The starting design is a 120-residue nanobody modelled against an acyl-CoA thioesterase from an unclassified Thalassotalea.

Target: MTNTTQPLKDKDKDSYRYFFPITTRWMDNDMFGHVNNVNYYSFFDTVINQFLIEYAGFEPNNSQQIGFIVSSQCQYFHSLCYPEKLIGAVRVNRIGNSSVQYGVAIFKEHSNCAAATGQLTHVFVNRTTQTPESINEQMRAAMQRAMTNKDVYGE

Starting design: QVQLQESGGGLVQPGGSLRLSCAASGSSGRFVLSGWYRQDPGKGRELVALIYSTGSTYYAGSVKGRFTISRDNAKNTVYLEMSSLKPEDTAVYYCNADYRGSNYRTSEFWGQGTQVTVSS

Computed backbone of the complex, before any changes:
């Protein structure tokens, strides 16, 4: 029995695998008292890299395989402001040979509905040659673990 | 805190079958997924199979079609049915499981490992 995927699932905290605290800063607010939209991509990038470091064996200074962002998009639903405490969330939507698409979201600490969601895609490359290569086995295993139950559709 | 206990390893002839079990005791939140890894001495750990809380499964290419992962929710036990075993399946097999607490933190637990030996 299969269900059609809906965009509103992306706002549900239960559709994500890993969660990381995000502390807002005074300078995150624009002059109108809300977190500037550009800071959401900073939150997303931080969450993705924390996942890679903590679970996928990525060592920023030493790893020979690194991810380049090749696409990104964000949807905004609710304004955030300093000094709110936030939770950044990540899952893996798809795993290709050299590419990974992430689902990301930002929540207020005690909310189950996202204030913003995003989709970002990495292409993994050799650090020296900067050419795409197959994702190594350790990282691929971590990516597989980060896929959500609801998104493992059709295998 | 969750503790994982593996059983079912042993010595088997090529072409034979074994069933590994991983019984979880204790609780640290909502079950997210569980899986099996294997490791030869001096080598890295290889992912073998995963089972998600929905019942969906994943298999490494080297074992797909020969191994089956399943879960008995009532017994809180994950199984790995291994058939058509080959000498290259010889390894220590580790189970793990991820649980998510009410604060959404993910906790990962590992068993001690069970030896599987396929003698040629």
């Amino acid at each position: 029995m299969t269900n059609t995927t809906q965009p509103l699932k992306d706002k549900d905290k239960d559709s994500y695998r890993y969660f990381f605290p995000i502390t807002t800063r005074w300078m995150d607010n624009d002059m109108f008292g809300h977190v500037n939209n550009v800071n959401y991509y900073s939150f997303f990038d931080t969450v993705i890299n924390q996942f890679l470091i903590e679970y996928a064996g990525f060592e920023p200074n030493n790893s020979q395989q690194i991810g380049f962002i090749v696409s990104s998009q964000c949807q905004y639903f609710h304004s955030l402001c300093y000094p709110e405490k936030l939770i950044g969330a990540v899952r893996v939507n798809r795993i290709g040979n050299s590419s990974v698409q992430y689902g990301v979201a930002i929540f207020k600490e005690h909310s189950n509905c996202a204030a913003a969601t995003g989709q970002l895609t990495h292409v993994f490359v050799n650090r020296t040659t900067q050419t795409p290569e197959s994702i190594n086995e350790q990282m691929r295993a971590a990516m597989q673990r980060a896929m959500t139950n609801k998104d493992v559709y059709g295998e | 805190q969750v503790q994982l206990q593996e059983s079912g390893g042993g010595l088997v002839q090529p072409g034979g079958s074994l069933r590994l079990s991983c019984a979880a005791s204790g609780s640290s939140g909502r079950f997210v997924l569980s899986g099996w890894y294997r490791q030869d001495p001096g080598k890295g750990r290889e992912l073998v199979a995963l089972i998600y809380s929905t019942g969906s499964t994943y298999y490494a290419g080297s074992v797909k079609g020969r191994f089956t992962i399943s879960r008995d929710n009532a017994k809180n036990t994950v199984y790995l049915e291994m058939s058509s075993l080959k000498p290259e399946d010889t390894a220590v097999y580790y189970c793990n499981a991820d649980y998510r607490g009410s604060n959404y933190r993910t906790s990962e637990f590992w068993g001690q490992g069970t030896q599987v030996t396929v003698s040629s």

Numbering runs sequentially along each chain, without an antibody scheme. The binder's Leu33, Tyr37, Leu50, Asn96, Asp98 and Glu108 surround Arg145 on a target helix, while its CDR2 loop meets neighbouring Gln144. Its CDR3 loop also reaches the target segment from Lys13 to Phe19. All structures and outcomes here are computed, and none has been measured.

## Candidate 1

Q: Binder Thr54 rests against target Asn149, while binder Gly101 and Asn103 make no lasting contact. Do T54D, G101D and N103S together improve on the starting design?

A: Yes, predicted binding improves, and this becomes the incumbent, the best design so far and the base for further substitutions. Asp54 still meets target Asn149 and the other two stay free, so the contacts do not explain the gain.

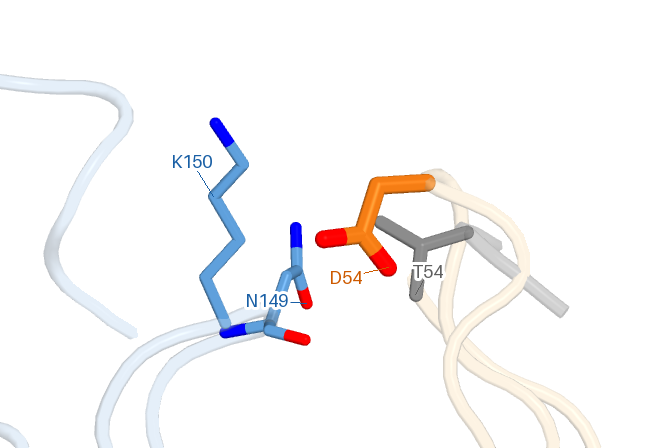
T54D beside target Asn149 and Lys150, with the old side chain gray, the new one orange and target residues blue. Throughout, dashed lines are the polar contacts of just the one model drawn; the text follows the consensus of the predictions, so the two can differ.

## Candidate 2

Q: Binder Tyr52 touches target Arg17 and hydrogen-bonds to Gln144, which binder Tyr58 also touches. Binder Tyr104 meets target Lys13, Asp14 and Phe19. Are Y52F, Y58H and Y104F likely to hurt the interaction?

A: Yes, predicted binding falls sharply. No reliable pose emerges. Losing the tyrosine hydroxyls may matter, but no substitution can be singled out.

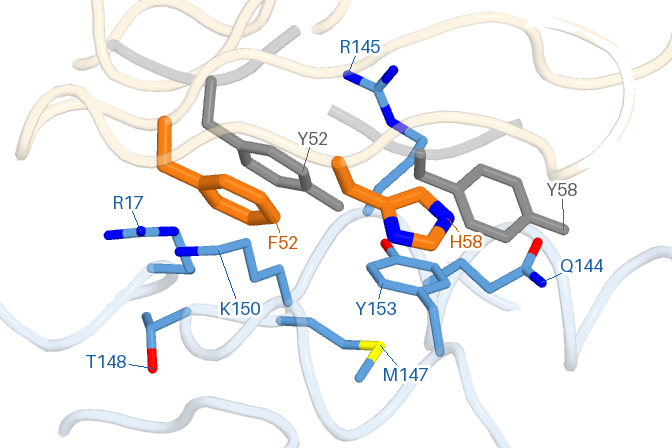
Y52F and Y58H with target Arg17, Gln144 and Arg145.

## Candidate 3

Q: Binder Tyr104 lies against target Lys13 and Phe19 and hydrogen-bonds to Asp14. True or false: Y104W would cost some binding.

A: False; it gains predicted binding and becomes the incumbent. Trp104 keeps both packing partners without the hydrogen bond, suggesting that a broader ring is worth more here than a hydroxyl.

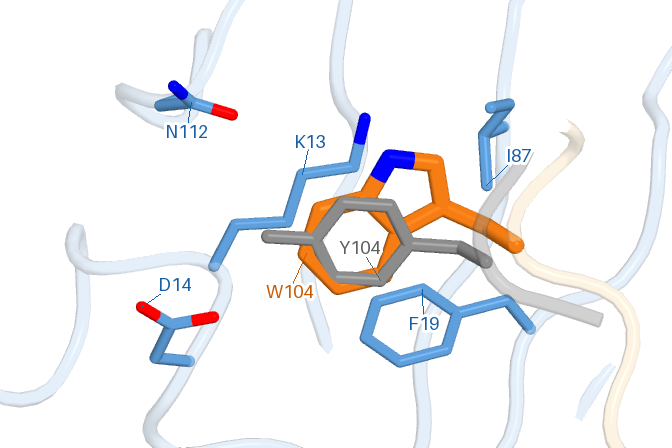
Y104W with target Lys13, Asp14 and Phe19.

## Candidate 4

Q: Binder Glu108, in CDR3, forms a salt bridge with target Arg145. Is E108D affinity-enhancing, affinity-reducing or neutral?

A: Affinity-reducing, by prediction. Asp108 has no lasting target contact, probably because it is one carbon too short to reach the arginine.

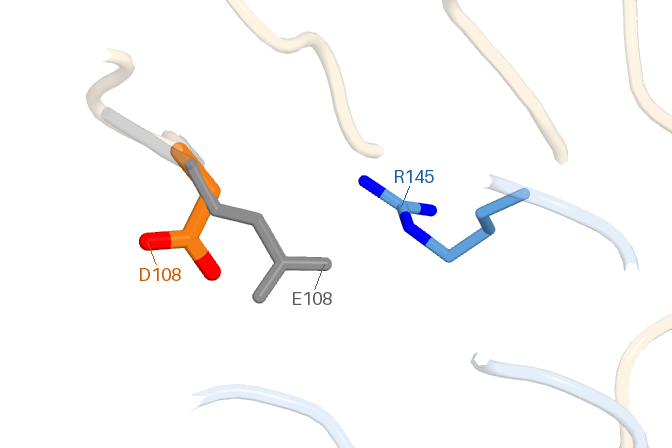
E108D with target Arg145.

## Candidate 5

Q: Binder Asp98, in CDR3, hydrogen-bonds to target Tyr18 and pairs with Arg145. Does D98L reduce affinity?

A: Yes, predicted affinity drops greatly. Leu98 rests against target Tyr18 with neither polar bond, although binder Arg100 gains a hydrogen bond to the backbone of target Tyr16. A branched hydrophobic side chain may fit this polar spot poorly.

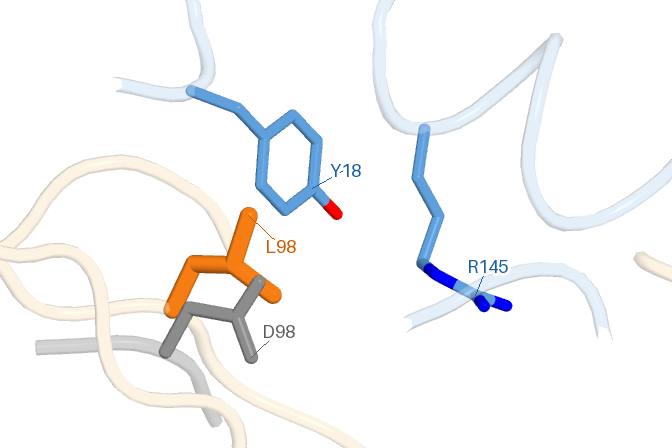
D98L with target Tyr18 and Arg145.

## Candidate 6

Q: Binder Phe31 has no lasting contact, Asp98 bonds to target Tyr18 and Arg145, and binder Trp104 covers target Lys13 and Phe19. Do F31L, D98L and W104Y improve on the incumbent?

A: No, predicted binding declines steeply. Tyr104 regains its bond to target Asp14, but Leu98 lacks the salt bridge. Among other shifts, binder Leu50 and Tyr52 lose contacts with target Gln144. Both D98L and the return to tyrosine plausibly contribute.

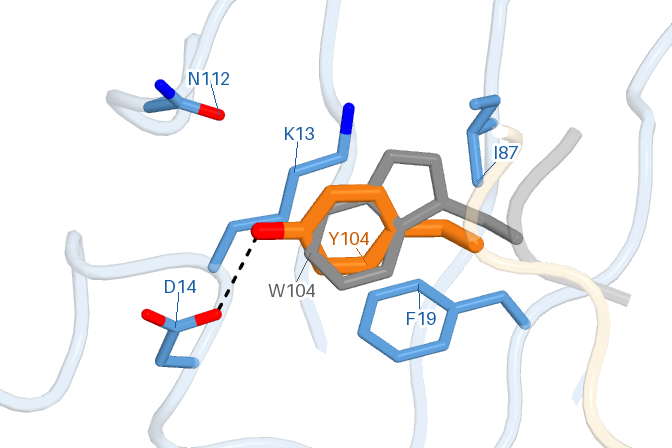
W104Y with target Lys13, Asp14 and Phe19.

## Candidate 7

Q: Binder Leu50, in CDR2, sits against target Gln144 and Arg145. Is L50M likely to hurt the interaction?

A: Yes, it is predicted to hurt badly. Met50 keeps both partners, but binder Tyr52 loses its contact with target Arg145 and a hydrogen bond to Gln144, while binder Tyr58 and Arg100 gain hydrogen bonds. The longer side chain may unsettle its neighbours.

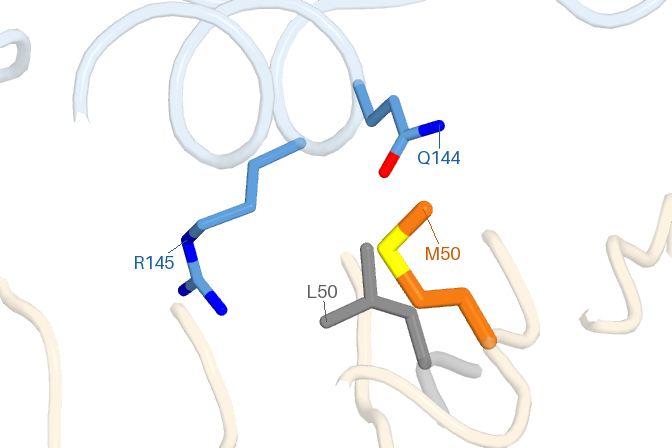
L50M with target Gln144 and Arg145.

## Candidate 8

Q: Binder Thr106, in CDR3, touches target Tyr18, and its backbone hydrogen-bonds to target Tyr55. True or false: T106Y would cost some binding.

A: True, much of the predicted binding is lost. The binder cannot be placed with confidence, perhaps because an aromatic ring needs more room than this site offers.

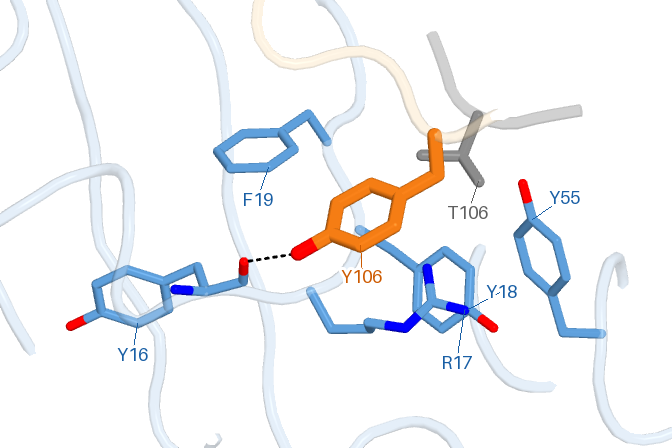
T106Y with target Arg17, Tyr18 and Tyr55.

## Candidate 9

Q: Binder Ser28 has no lasting contact, Trp104 covers target Lys13 and Phe19, and binder Glu108 pairs with target Arg145. Is combining S28T, W104Y and E108D affinity-enhancing, affinity-reducing or neutral?

A: Strongly affinity-reducing, as modelled. Thr28 stays free, Tyr104 keeps the packing partners, and Asp108 loses the salt bridge. The smaller ring and shorter acid, each less favored separately, probably compound.

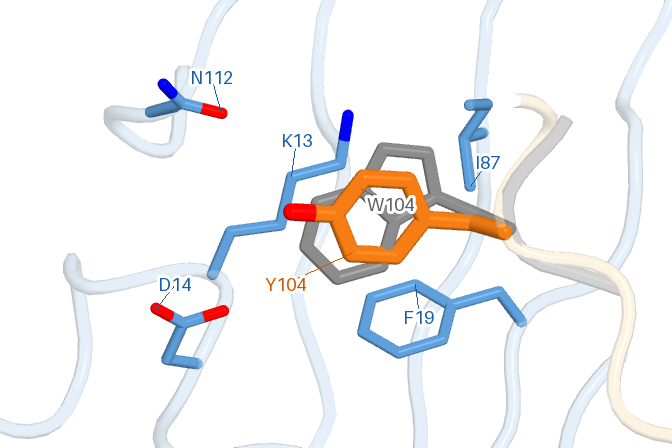
W104Y near target Lys13, Phe19 and Ile87.

## Candidate 10

Q: Binder Tyr52 hydrogen-bonds to target Gln144, binder Asn96 to target Arg145, and binder Thr106 meets target Tyr18 and Tyr55. Do Y52F, N96D and T106S reduce affinity?

A: Yes, computed affinity is far lower. With no dependable pose, the cause is unresolved, though substitutions that look conservative can evidently be costly together.

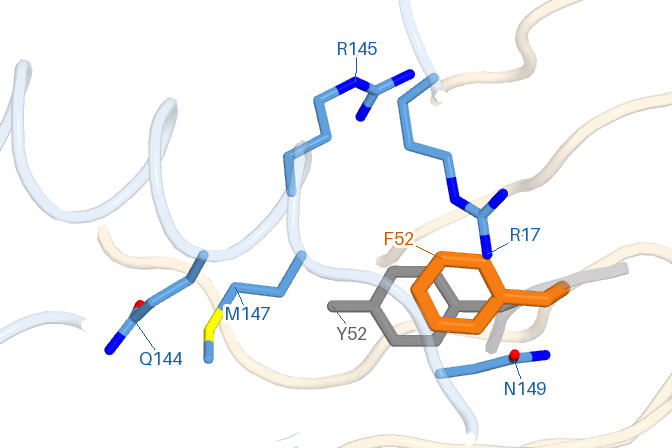
Y52F with target Arg17, Gln144 and Arg145.

## Candidate 11

Q: Binder Leu50 touches target Gln144 and Arg145, binder Arg105 pairs with target Glu54, and binder Thr106 meets target Tyr18 and Tyr55. Do L50F, R105F and T106R improve on the incumbent?

A: No, predicted binding declines severely. The placement is uncertain. Added bulk and the removal of a salt-bridging arginine are both possible causes.

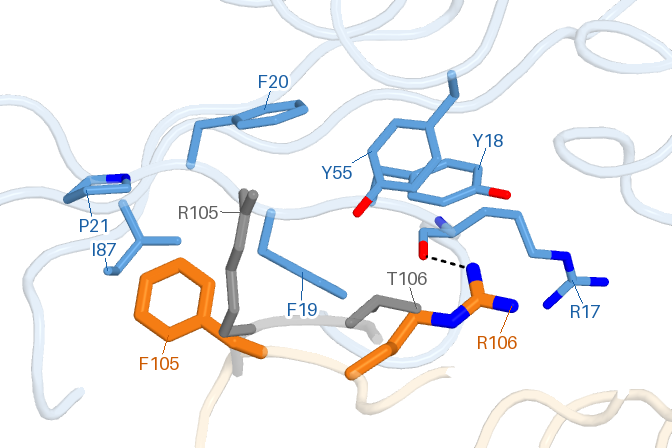
R105F and T106R with target Tyr18, Phe19 and Tyr55.

## Candidate 12

Q: Binder Arg30 pairs with target Asp14, binder Asp98 bonds to target Tyr18 and Arg145, and binder Ser103 grazes target Ile87. Are R30P, D98M and S103A likely to hurt the interaction?

A: Yes, the expected harm is large. No convincing complex forms in the model. Removing charged partners could contribute, as could proline's constraint on CDR1.

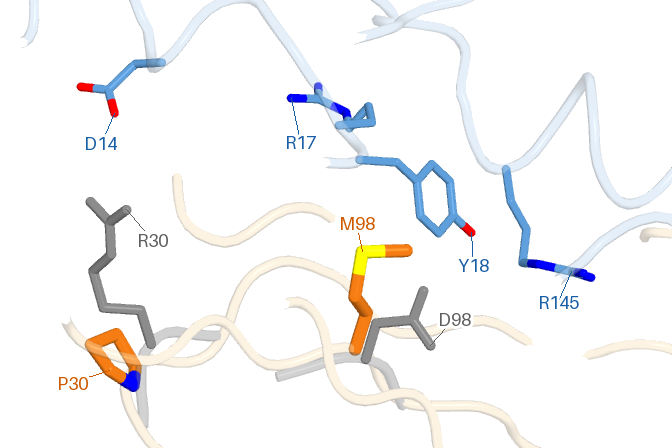
D98M and R30P with target Asp14, Arg17, Tyr18 and Arg145.

## Candidate 13

Q: Binder Phe31, in CDR1, has no persistent target contact. True or false: F31L alone would cost some binding.

A: False; predicted binding is about the same, and the incumbent stays. Leu31 also lacks a lasting contact, which probably explains the tolerance, although binder Tyr52 no longer touches target Arg145.

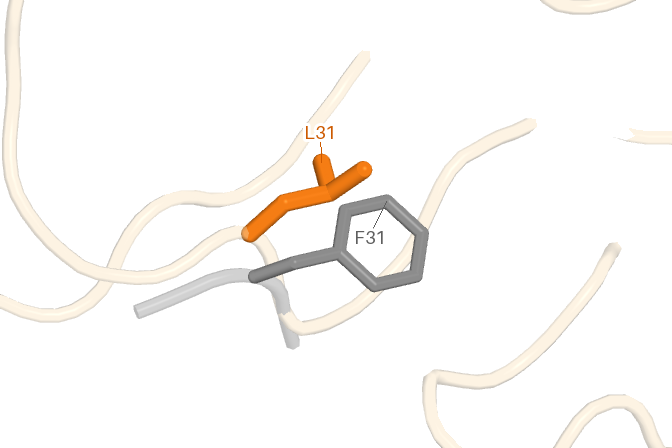
F31L, with no target residue near enough to draw.

## Candidate 14

Q: Binder Tyr52 bonds to target Gln144, binder Asp98 to target Tyr18 and Arg145, and binder Arg100 to the backbone of target Arg17 while touching Phe19. Is combining Y52Q, D98W and R100Q affinity-enhancing, affinity-reducing or neutral?

A: Affinity-reducing, by a wide predicted margin. No trustworthy pose results. Contacts with both the target's helix and its strand are at stake, so the loss cannot be apportioned.

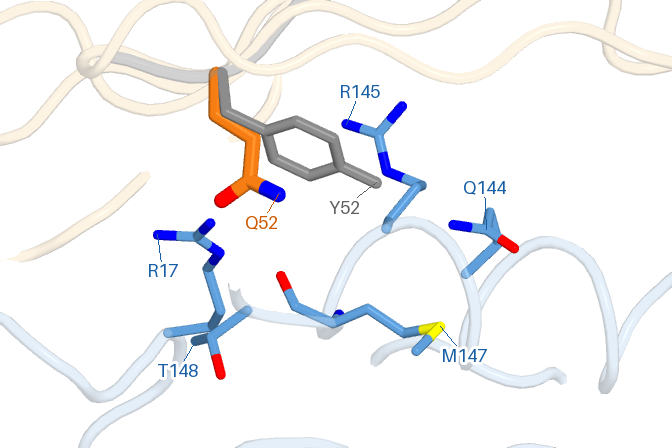
Y52Q, laid onto the incumbent's pose, with target Arg17, Gln144 and Arg145.

## Candidate 15

Q: Binder Asp98 hydrogen-bonds to target Tyr18 and pairs with Arg145. Does D98M alone reduce affinity?

A: No, predicted affinity is roughly unchanged, and the incumbent stays. Met98 lies against target Tyr18, while binder Thr106 loses its contacts. The salt bridge thus appears dispensable, and flexible methionine may fit where branched leucine does not.

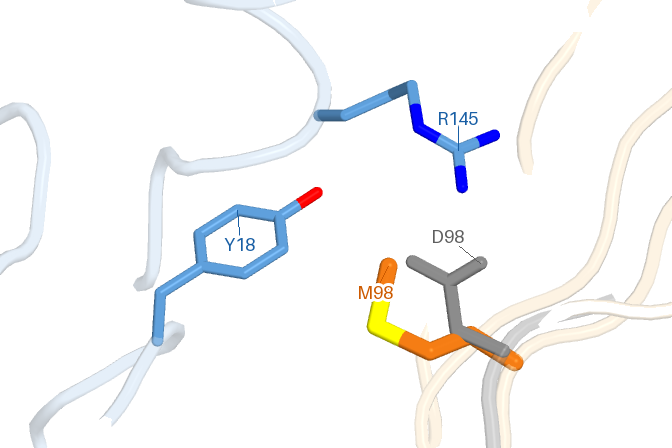
D98M with target Tyr18 and Arg145.

## Candidate 16

Q: Binder Tyr52 touches target Arg17 and Arg145 and hydrogen-bonds to the backbone and side chain of Gln144. Does Y52Q alone improve on the incumbent?

A: No, predicted binding declines sharply. No pose is well supported. Glutamine can form hydrogen bonds, but probably lacks tyrosine's reach and flat packing surface.

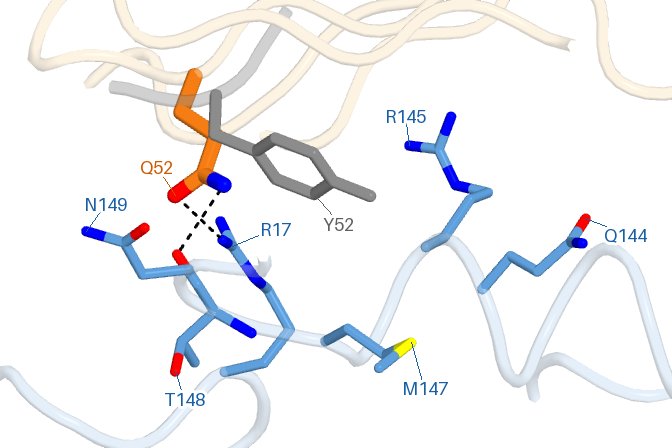
Y52Q with target Arg17, Gln144 and Arg145.

## Candidate 17

Q: Binder Arg30 pairs with target Asp14, while binder Leu33 and Leu50 press against target Arg145, with Leu50 also meeting target Gln144. Are R30S, L33Q and L50Q likely to hurt the interaction?

A: Yes, the predicted damage is heavy. The binder's position is unresolved. Losing a salt bridge, hydrophobic packing or both could account for it.

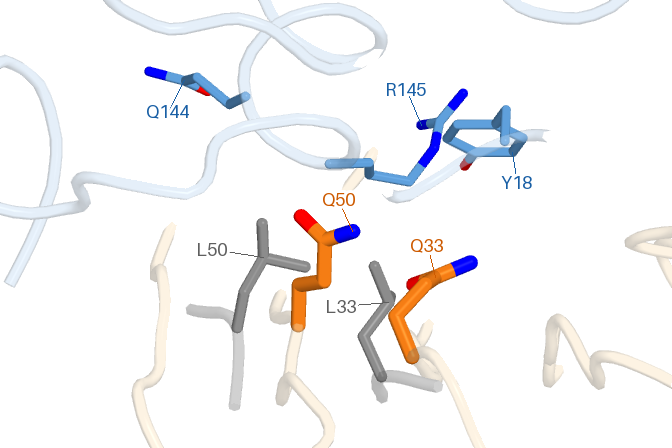
L50Q and L33Q with target Tyr18, Gln144 and Arg145.

## Candidate 18

Q: Binder Leu50 sits against target Gln144 and Arg145. True or false: L50W would cost some binding.

A: True, the predicted loss is large. There is no reliable pose, and tryptophan may simply be too bulky to fit against this helix.

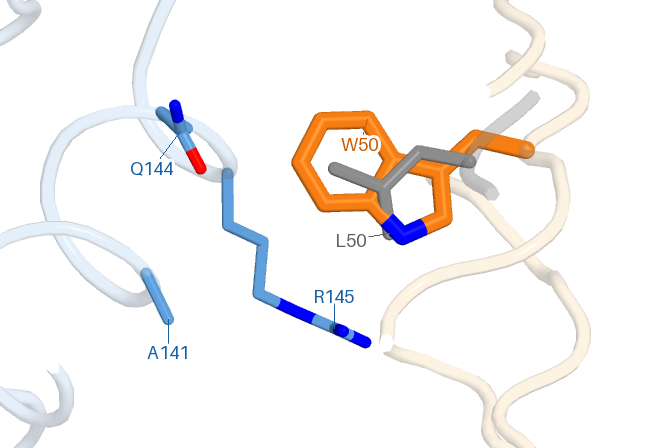
L50W with target Ala141, Gln144 and Arg145.

## What the predictions favor

The best design is candidate 3, carrying T54D, G101D, N103S and Y104W. Its predicted binding is far better than the starting design's, with moderate confidence in the modelled interface.

Final design: QVQLQESGGGLVQPGGSLRLSCAASGSSGRFVLSGWYRQDPGKGRELVALIYSDGSTYYAGSVKGRFTISRDNAKNTVYLEMSSLKPEDTAVYYCNADYRDSSWRTSEFWGQGTQVTVSS

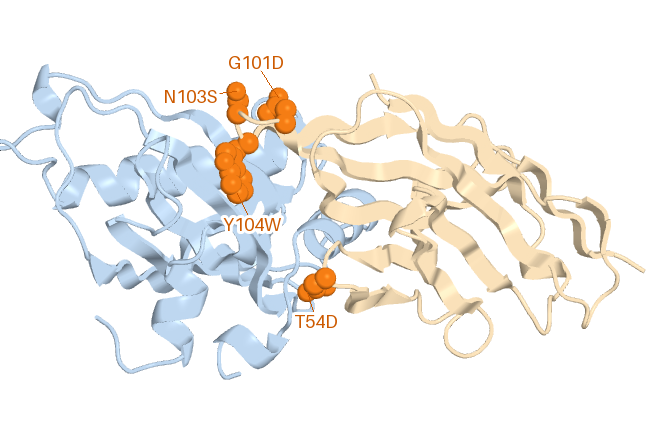
The final complex, target pale blue and binder pale orange, with side chains that differ from the start as orange spheres.

Around target Gln144 and Arg145, the predictions favor a binder with compact, hydrophobic leucine at 50, tyrosine at 52 for packing and hydrogen bonds, and glutamate's reach at 108. Binder position 98 accepts aspartate or methionine. Against target Lys13 and Phe19, they favor a broad tryptophan ring at 104, and beside target Tyr18, small threonine at 106.

Binder Arg30, Leu33, Tyr37, Leu47, Tyr58, Asn96, Arg100 and Arg105 complete the interface, though their individual importance is untested. The predictions argue against methionine or tryptophan at 50, glutamine at 52, leucine at 98, tyrosine at 106 and a shorter acid at 108.